# Fitting a nanobody to the strands of an SSB domain

How does a binder cover an exposed tryptophan while also satisfying the acidic and basic side chains around it? That is the problem posed by this site, made mostly of strands, on the SSB domain of single-stranded DNA-binding protein 2 from Streptomyces coelicolor. Every structure and binding verdict here comes from computation, not experiment.

Target sequence: MAGETVITVVGNLVDDPELRFTPSGAAVAKFRVASTPRTFDRQTNEWKDGESLFLTCSVWRQAAENVAESLQRGMRVIVQGRLKQRSYEDREGVKRTVYELDVDEVGASL

Starting nanobody: EVQLVESGGRLVRTGGSLRLSCAASGLTYSSYADSWFRQAPGKEREVVADIIGSAGETWHADFVKGRFTISRDNAKNTVYLQMNSLKPEDTAVYYCARANALFPDEGVHWGQGTQVTVSS

Predicted structure:
């Protein structure tokens, strides 16, 4: 598929991965990653945390089962995948836009 | 307001070919799995094939392997099942389903089904 937006995100798991199976039996794991940028403060000569980016990720099949067994809340991970936008209307009819990552590769960052 | 509409089911002879279509509407782009199921009279519904994620990794049940091929056109939001070398035992109502793995509370969406009949 050409023209897809591929990103790599380094961050920490917000929650334990959640493993589910589709009706056809395909495994999928959902997890959220918090990526916190750091900026250098020249007045204090120290790095400071900026605002976090939260990204919902999903991974399929064997990788989903491996993630559920191997990763847990708080672990630092490197995730590469295809960024997708999803739009929906909430109960009040307000249009909401969210971004989700369809993961190709995920691993612990040591 | 997710809607899945199957089409293409009809009567065909043994050894024939048929392509089923499943058009999805009311869905936005997300990580999901699309699948085909079938149910013959007096039998339990069984999975035929699936296609998952934006990469489109496919799986086919052993009883259709080499004969049926699932595919997807993301631009048209449509899933296909190409059925070749059809046998009388392939006679069933075929259903498509879509599962959104990111939002389990949205559930699984099912089409209404399309009848495939394979004559001797």
């Amino acid at each position: 598929m050409a023209g897809e937006t591929v990103i790599t995100v380094v961050g920490n798991l917000v929650d334990d991965p959640e493993l589910r199976f589709t009706p056809s039996g395909a495994a999928v794991a959902k997890f959220r990653v918090a990526s916190t940028p750091r900026t250098f403060d020249r007045q204090t000569n120290e790095w400071k945390d900026g605002e976090s980016l939260f990204l919902t990720c999903s991974v399929w099949r064997q990788a989903a089962e491996n993630v559920a067994e191997s990763l847990q809340r708080g672990m630092r991970v490197i995730v590469q995948g295809r960024l997708k936008q999803r739009s929906y209307e909430d109960r009040e009819g307000v249009k909401r836009t969210v971004y989700e990552l369809d993961v190709d590769e995920v691993g612990a960052s040591l | 307001e997710v809607q899945l509409v199957e089409s293409g089911g009809r009567l065909v002879r043994t050894g024939g070919s048929l392509r089923l279509s499943c058009a999805a509407s009311g869905l936005t782009y997300s990580s999901y799995a699309d699948s085909w199921f079938r149910q013959a009279p007096g039998k339990e519904r069984e999975v035929v094939a699936d296609i998952i994620g934006s990469a489109g990794e496919t799986w086919h049940a052993d009883f259709v392997k080499g004969r049926f091929t699932i595919s997807r056109d993301n631009a048209k939001n449509t899933v296909y099942l190409q059925m070749n070398s059809l046998k009388p035992e392939d006679t069933a109502v075929y259903y498509c389903a879509r599962a959104n793995a990111l939002f389990p509370d949205e559930g699984v969406h099912w089409g209404q089904g399309t009848q495939v009949t394979v004559s001797s």

Numbering is sequential along each chain, not an antibody scheme, and residues are the nanobody's unless marked as the target's. Each step mutates the parent sequence, meaning the best design so far.

## The CDR loops around target Trp60 and Arg61

Tyr29 grazes target Gln85 and Arg86, Tyr32 grazes target Trp60, and Val108 rests on target Pro23. What does p.Tyr29His/p.Tyr32Gly/p.Val108Ile do?

Computed binding goes down. Ile108 keeps the proline contact, but Ser30 and Ser31 lose hydrogen bonds to target Glu100, Trp60 and Asp102. The tyrosines may help shape CDR1 despite touching little themselves.

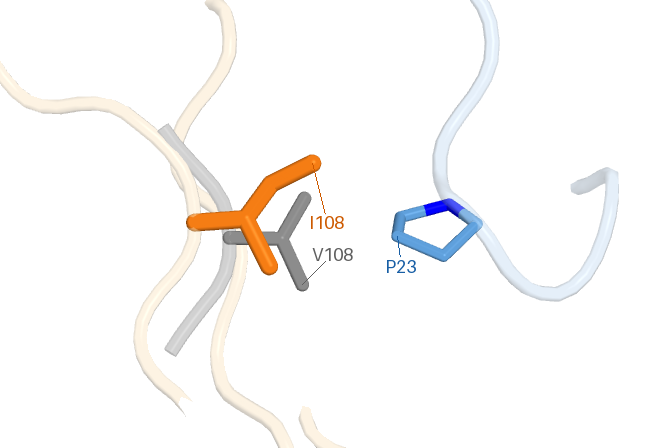
The p.Val108Ile site beside target Pro23, with the old side chain gray, the new one orange and target residues blue. Here and below, any dashes link polar atoms that lie close in one sampled model; only those that persist from model to model count as bonds in the text.

In CDR2, Ile52 lies against target Trp60 and Arg61; in CDR3, Asn100 skims target Arg86 and Val108 meets target Pro23. How does p.Ile52Asp/p.Asn100Trp/p.Val108Tyr fare?

It is far inferior by the score and cannot be placed reliably. Burying a carboxylate against tryptophan could be costly, as could fitting the larger rings.

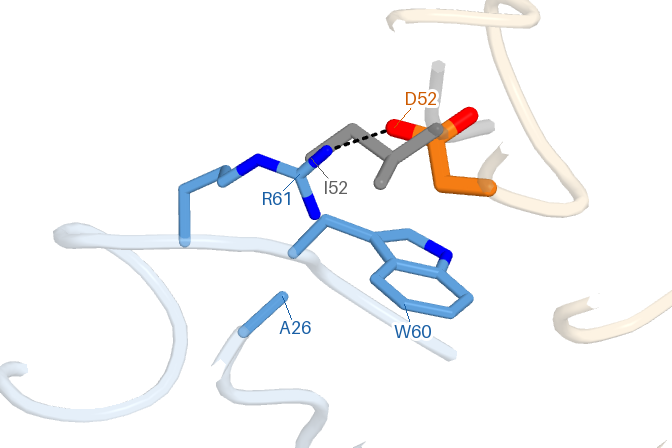
The p.Ile52Asp site with target Ala26, Trp60 and Arg61.

Trp59 of CDR2 only brushes target Arg61, as Asn100 does target Arg86. What follows from p.Trp59Phe/p.Asn100Phe?

The predicted effect is positive, and this becomes the parent sequence. Phe59 settles against target Arg61, while Phe100 grazes target Arg20. Better ring packing may outweigh the loss of Asp50's salt bridge to target Arg61 and Ser30's hydrogen bond to target Glu100, though neither mutation is tested alone.

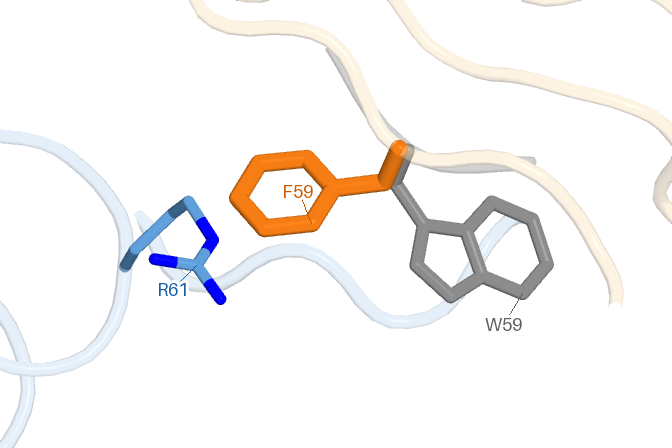
The p.Trp59Phe site beside target Arg61.

Ile52 and Ala101 both lean on target Trp60, Ala101 also makes a backbone hydrogen bond with target Arg20, and Glu106 has no steady partner. What about p.Ile52Met/p.Ala101Gln/p.Glu106Arg?

The variant is predicted to bind much worse. Met52 keeps its predecessor's partners, but the pose shifts: Gln101 leaves target Trp60, Ser31 loses its hydrogen bond to that residue, and Ala99 leaves target Thr22. Glutamine may be too long and polar for the alanine's space.

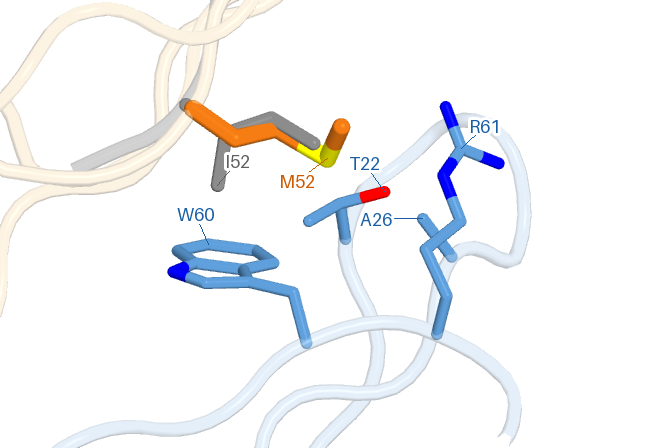
The p.Ile52Met site, with the parent superposed on the variant's pose, near target Thr22, Ala26, Trp60 and Arg61.

Ser31 hydrogen-bonds to target Trp60 and Glu100, Ile52 covers target Trp60 and Arg61, and Phe103 makes no lasting contact. Where does p.Ser31Thr/p.Ile52Val/p.Phe103Trp lead?

It yields a better predicted binder, and all three mutations are kept. Thr31 and Val52 still hold target Trp60, while Trp103 reaches target Glu18, Arg20 and Lys30, with a backbone hydrogen bond to the lysine. Asp50 regains its salt bridge to target Arg61, and Glu57 adds a backbone hydrogen bond there. The indole plausibly buries extra surface, while the shorter valine may let CDR2 sit closer.

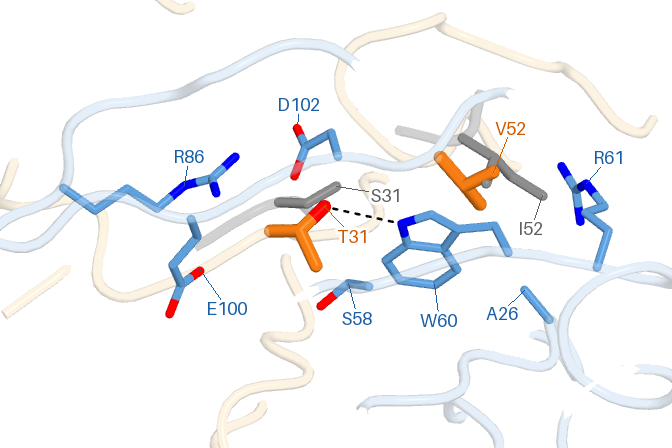
The p.Ser31Thr/p.Ile52Val sites around target Trp60, Arg61, Glu100 and Asp102.

Tyr29 now rests on target Tyr88, Thr31 hydrogen-bonds to target Trp60, and Val52 meets target Trp60 and Arg61. What is the effect of p.Tyr29Phe/p.Thr31Val/p.Val52Leu?

This design is inferior by the score. Phe29 moves to target Glu100, and Val31 packs broadly but loses the hydrogen bond to tryptophan. Leu52 adds target Ala26, while Asp50 stops packing against target Ser24 and Glu57 loses its backbone bond. Added nonpolar contact apparently fails to repay these losses.

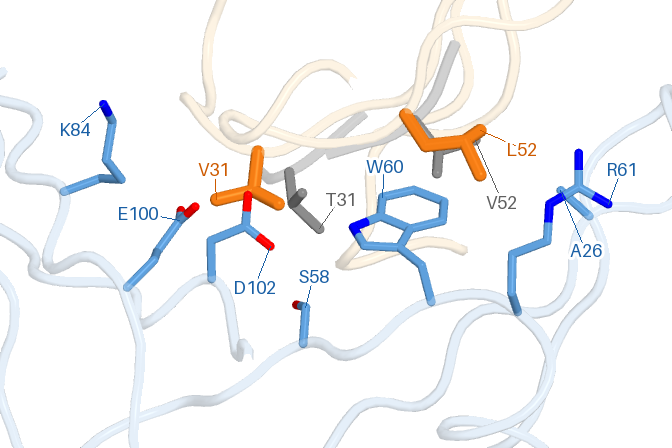
The p.Thr31Val/p.Val52Leu sites among target Ala26, Trp60, Arg61, Lys84, Glu100 and Asp102.

In this parent sequence, Phe59 only skims target Arg61, and Leu102 lightly touches target Lys30 and Glu100. How does p.Phe59Val/p.Leu102Val compare?

Computed binding falls. Yet Val59 packs against target Arg61 and Val102 against target Lys30, so the contacts do not explain the result.

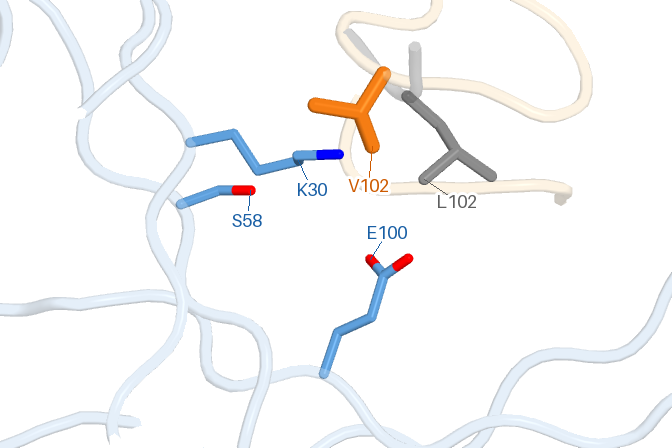
The p.Leu102Val site with target Lys30, Ser58 and Glu100.

## The charged strands near target Arg82 and Asp102

Thr31, Val52 and, faintly, Gly53 contact target Trp60, while Ser54 hydrogen-bonds to target Arg82 and Asp102. What happens with p.Thr31Val/p.Val52Lys/p.Gly53Leu/p.Ser54Leu?

The predicted effect is strongly negative, and no dependable pose emerges. Lys52 could repel target Arg61, and the leucines could crowd the CDR2 turn, but both ideas are conjecture.

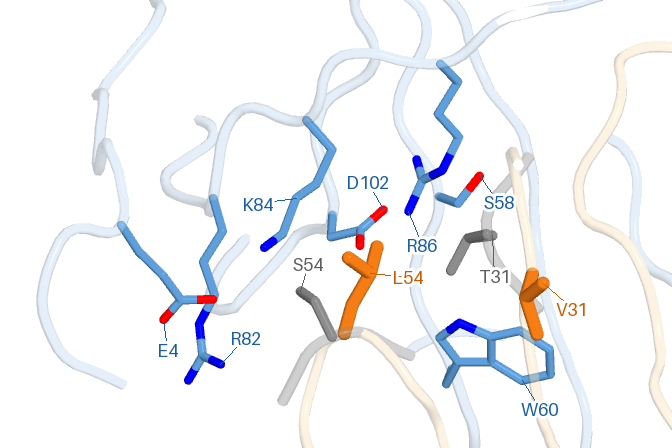
The p.Thr31Val/p.Ser54Leu sites, overlaid on the parent's pose, near target Trp60, Arg82, Lys84 and Asp102.

Tyr29 lies on target Tyr88, Ser30 brushes target Arg86 and Glu100, Ser54 bonds to target Arg82 and Asp102, and Phe59 grazes target Arg61. What does p.Tyr29Ser/p.Ser30Gly/p.Ser54Ala/p.Phe59Trp bring?

Computed binding goes up, making this the parent sequence. Ala54 nestles against target Arg82 and Asp102, with backbone hydrogen bonds to both; the other new residues touch only lightly. Thr31 trades its hydrogen bond with target Trp60 for one with target Glu100, and Leu102 gains target Thr56. Smaller side chains may let CDR1 and CDR2 seat more snugly.

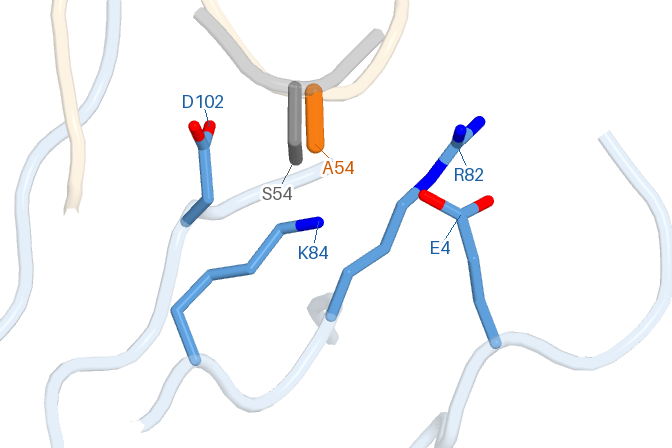
The p.Ser54Ala site with target Glu4, Arg82, Lys84 and Asp102.

Gly30 skims the strand carrying target Lys84, Thr31 bonds to target Glu100, Val52 covers target Trp60 and Arg61, and Ala54 holds target Arg82 and Asp102. What of p.Gly30Ser/p.Thr31Asn/p.Val52Ile/p.Ala54Ser?

It is a much poorer predicted binder. Asn31 bonds to target Ser58 and Trp60 instead of target Glu100, Ser54 hydrogen-bonds without alanine's packing, and Ile52 adds target Ala26 as Glu57 loses its backbone bond. Slightly larger residues may together unseat the loops despite making new hydrogen bonds.

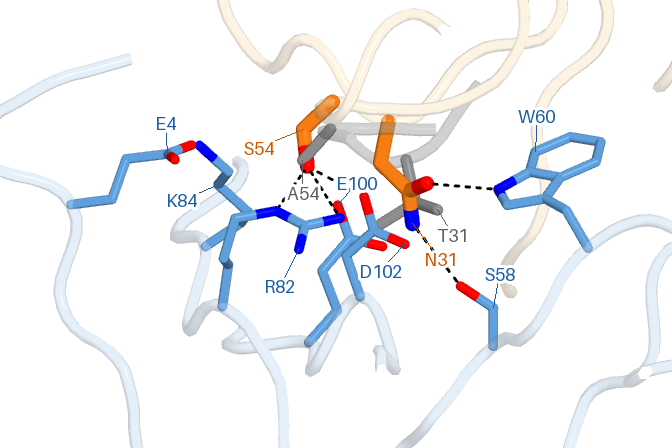
The p.Thr31Asn/p.Ala54Ser sites among target Ser58, Trp60, Arg82, Glu100 and Asp102.

Ala55 of CDR2 just reaches target Arg82 and Asp104, and Glu106 remains unpartnered. How does p.Ala55Arg/p.Glu106Gly perform?

Computed binding is essentially unchanged, so the parent sequence stays. Arg55 forms a salt bridge with target Asp104 but also approaches the positive target Arg82, so attraction and repulsion may cancel. Gly106 finds no partner.

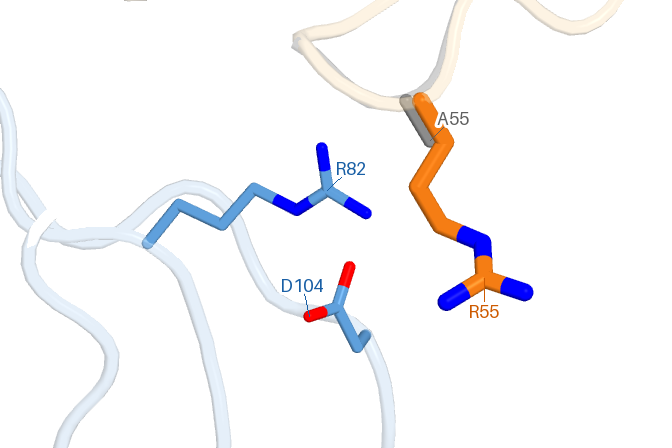
The p.Ala55Arg site with target Arg82 and Asp104.

## The target's Pro23 loop and the interface rim

Asp50 hydrogen-bonds to target Ser24 and pairs with target Arg61, Gly30 and Phe100 graze target Arg86, and Glu106 is free. What results from p.Gly30Glu/p.Asp50Gln/p.Phe100Glu/p.Glu106Tyr?

Computed binding drops sharply. The nanobody adopts another pose, with Gln50 at target Arg42, Glu100 at target Trp47, and Tyr106 on target Arg38 and Trp47. Removing Asp50's charge may release an anchor, although the added acids could also contribute.

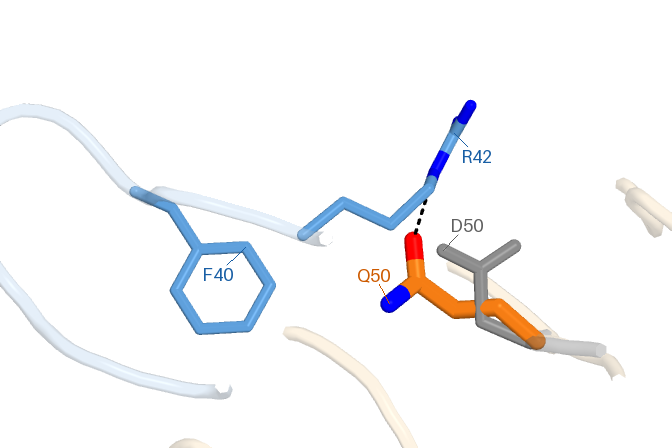
The p.Asp50Gln site, with the parent superposed on the variant's pose, beside target Phe40 and Arg42.

Ala33 of CDR1 sits against target Trp60, and Glu57 forms a salt bridge with target Arg61. What does p.Ala33Tyr/p.Glu57Ser change?

By the score, the variant is greatly inferior. Ser57 hydrogen-bonds to the arginine but cannot pair charges with it. Tyr33 extends to target Thr22 and Pro23, while Ala99, Val108 and Phe37 lose their packing against target Thr22, Pro23 and Ser24, respectively. The ring may wedge that loop away.

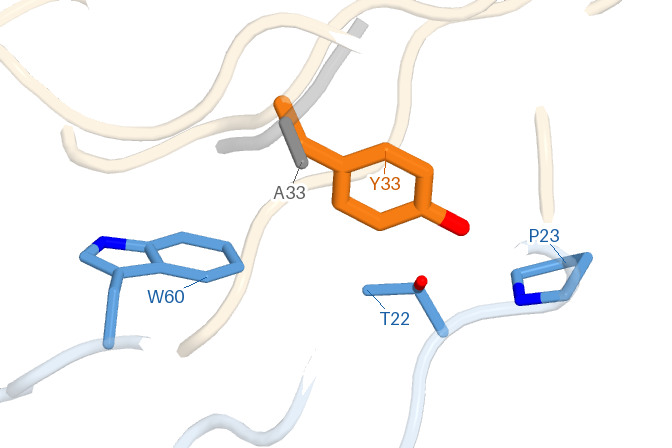
The p.Ala33Tyr site with target Thr22, Pro23 and Trp60.

Thr31, Ala33 and Val52 surround target Trp60, while Pro104 has no stable contact. How does p.Thr31Ser/p.Ala33Leu/p.Val52Ile/p.Pro104Val turn out?

It is predicted to bind worse. The tryptophan stays in contact, Val104 reaches target Thr22, and Asp105 pairs with target Arg20, but Ala54 loses its backbone bonds to target Arg82 and Asp102. Extra bulk at the center may displace CDR2, outweighing the peripheral gains.

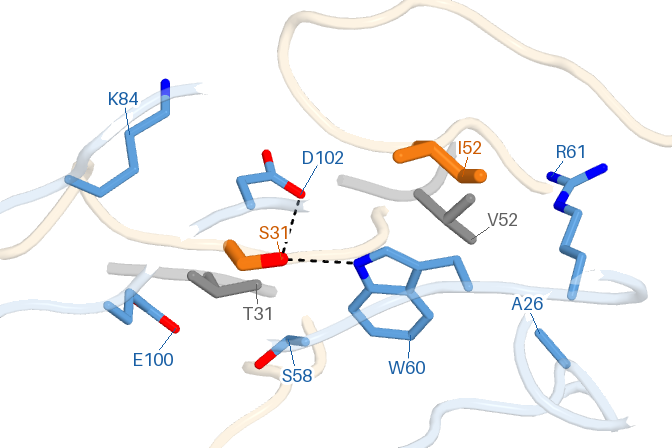
The p.Thr31Ser/p.Val52Ile sites around target Trp60, Arg61, Glu100 and Asp102.

Thr58 and Trp59 both brush target Arg61, and Trp59 also skims target Ser24. What comes of p.Thr58Trp/p.Trp59Asp?

The predicted effect is about neutral, and neither mutation is kept. Both new residues merely graze the arginine, suggesting tolerant positions. Glu57 loses its salt bridge and Ala54 some packing; the contacts leave unclear why this costs so little.

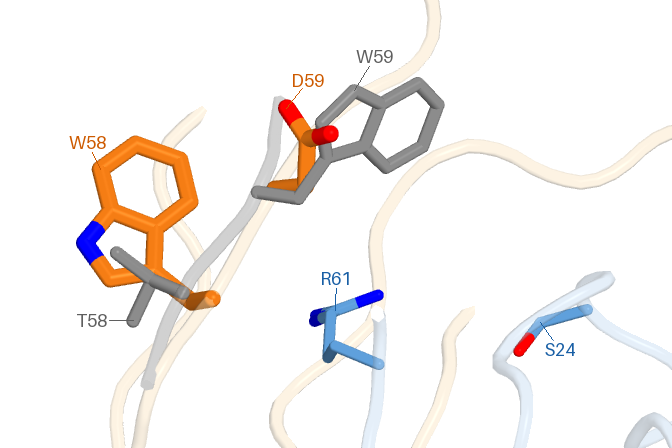
The p.Thr58Trp/p.Trp59Asp sites near target Ser24 and Arg61.

Ser29, Gly30 and Phe100 make glancing contact with target Arg86, while Ala54 fits against target Arg82 and Asp102. What does p.Ser29Gly/p.Gly30Tyr/p.Ala54Ser/p.Phe100Ile do?

The result is a poorer predicted binder. Tyr30 hydrogen-bonds to target Arg86, Ser54 bonds to target Lys84 and Asp102, and Glu106 pairs with target Arg20. Position 54 loses its backbone bond to target Arg82, which may matter, but the contacts give no clear explanation.

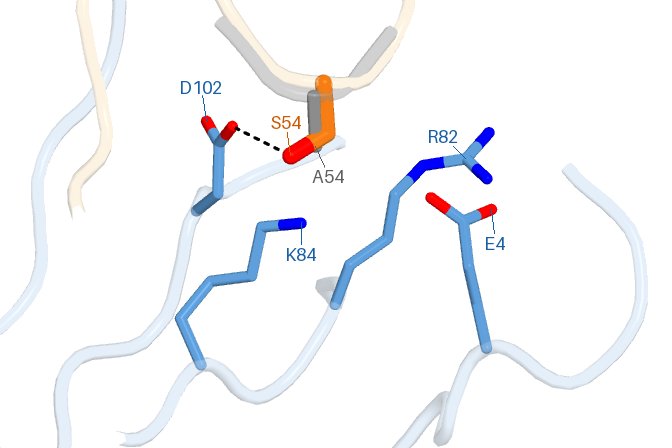
The p.Ala54Ser site with target Glu4, Arg82, Lys84 and Asp102.

## The whole interface

The best design carries p.Tyr29Ser/p.Ser30Gly/p.Ser31Thr/p.Ile52Val/p.Ser54Ala/p.Asn100Phe/p.Phe103Trp, with position 59 restored to tryptophan. It is predicted to bind far better than the starting nanobody, and its interface is modelled with confidence.

Final sequence: EVQLVESGGRLVRTGGSLRLSCAASGLTSGTYADSWFRQAPGKEREVVADIVGAAGETWHADFVKGRFTISRDNAKNTVYLQMNSLKPEDTAVYYCARAFALWPDEGVHWGQGTQVTVSS

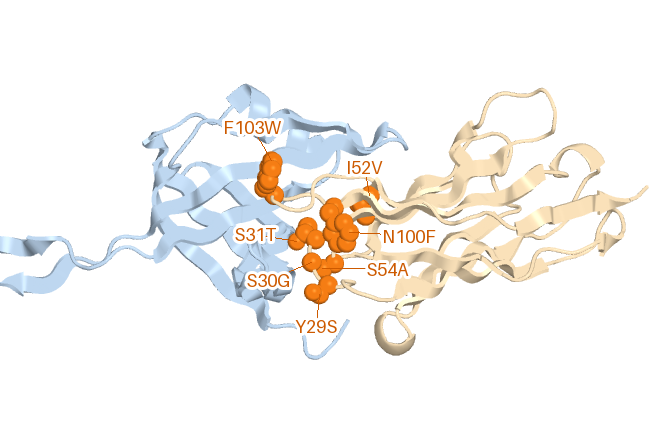
The final complex, with the target pale blue, the nanobody pale orange and side chains that differ from the start as orange spheres.

The predictions favor compact side chains around target Trp60: Thr31, Ala33, Val52 and Ala101, with the threonine also hydrogen-bonding to target Glu100. They favor a small Ala54 whose backbone engages target Arg82 and Asp102, and acids at 50 and 57 facing target Arg61. Framework residues Phe37 and Val47, together with Ala99 and Val108, give target Thr22 through Ser24 a nonpolar seat. Farther out, Leu27 covers target Tyr88, Leu102 lies across the strands, and Asp105 pairs with target Arg86. Trp103 arrives in a favorable step, but its contacts are not prominent in the final model.

Because the mutations come in groups, these preferences remain inferences. The predictions argue against bulk at 33 and 101, larger or charged residues at 52, replacing Thr31 or Ala54, and removing the acids that face target Arg61. They favor preserving the close central fit over collecting extra contacts at the rim.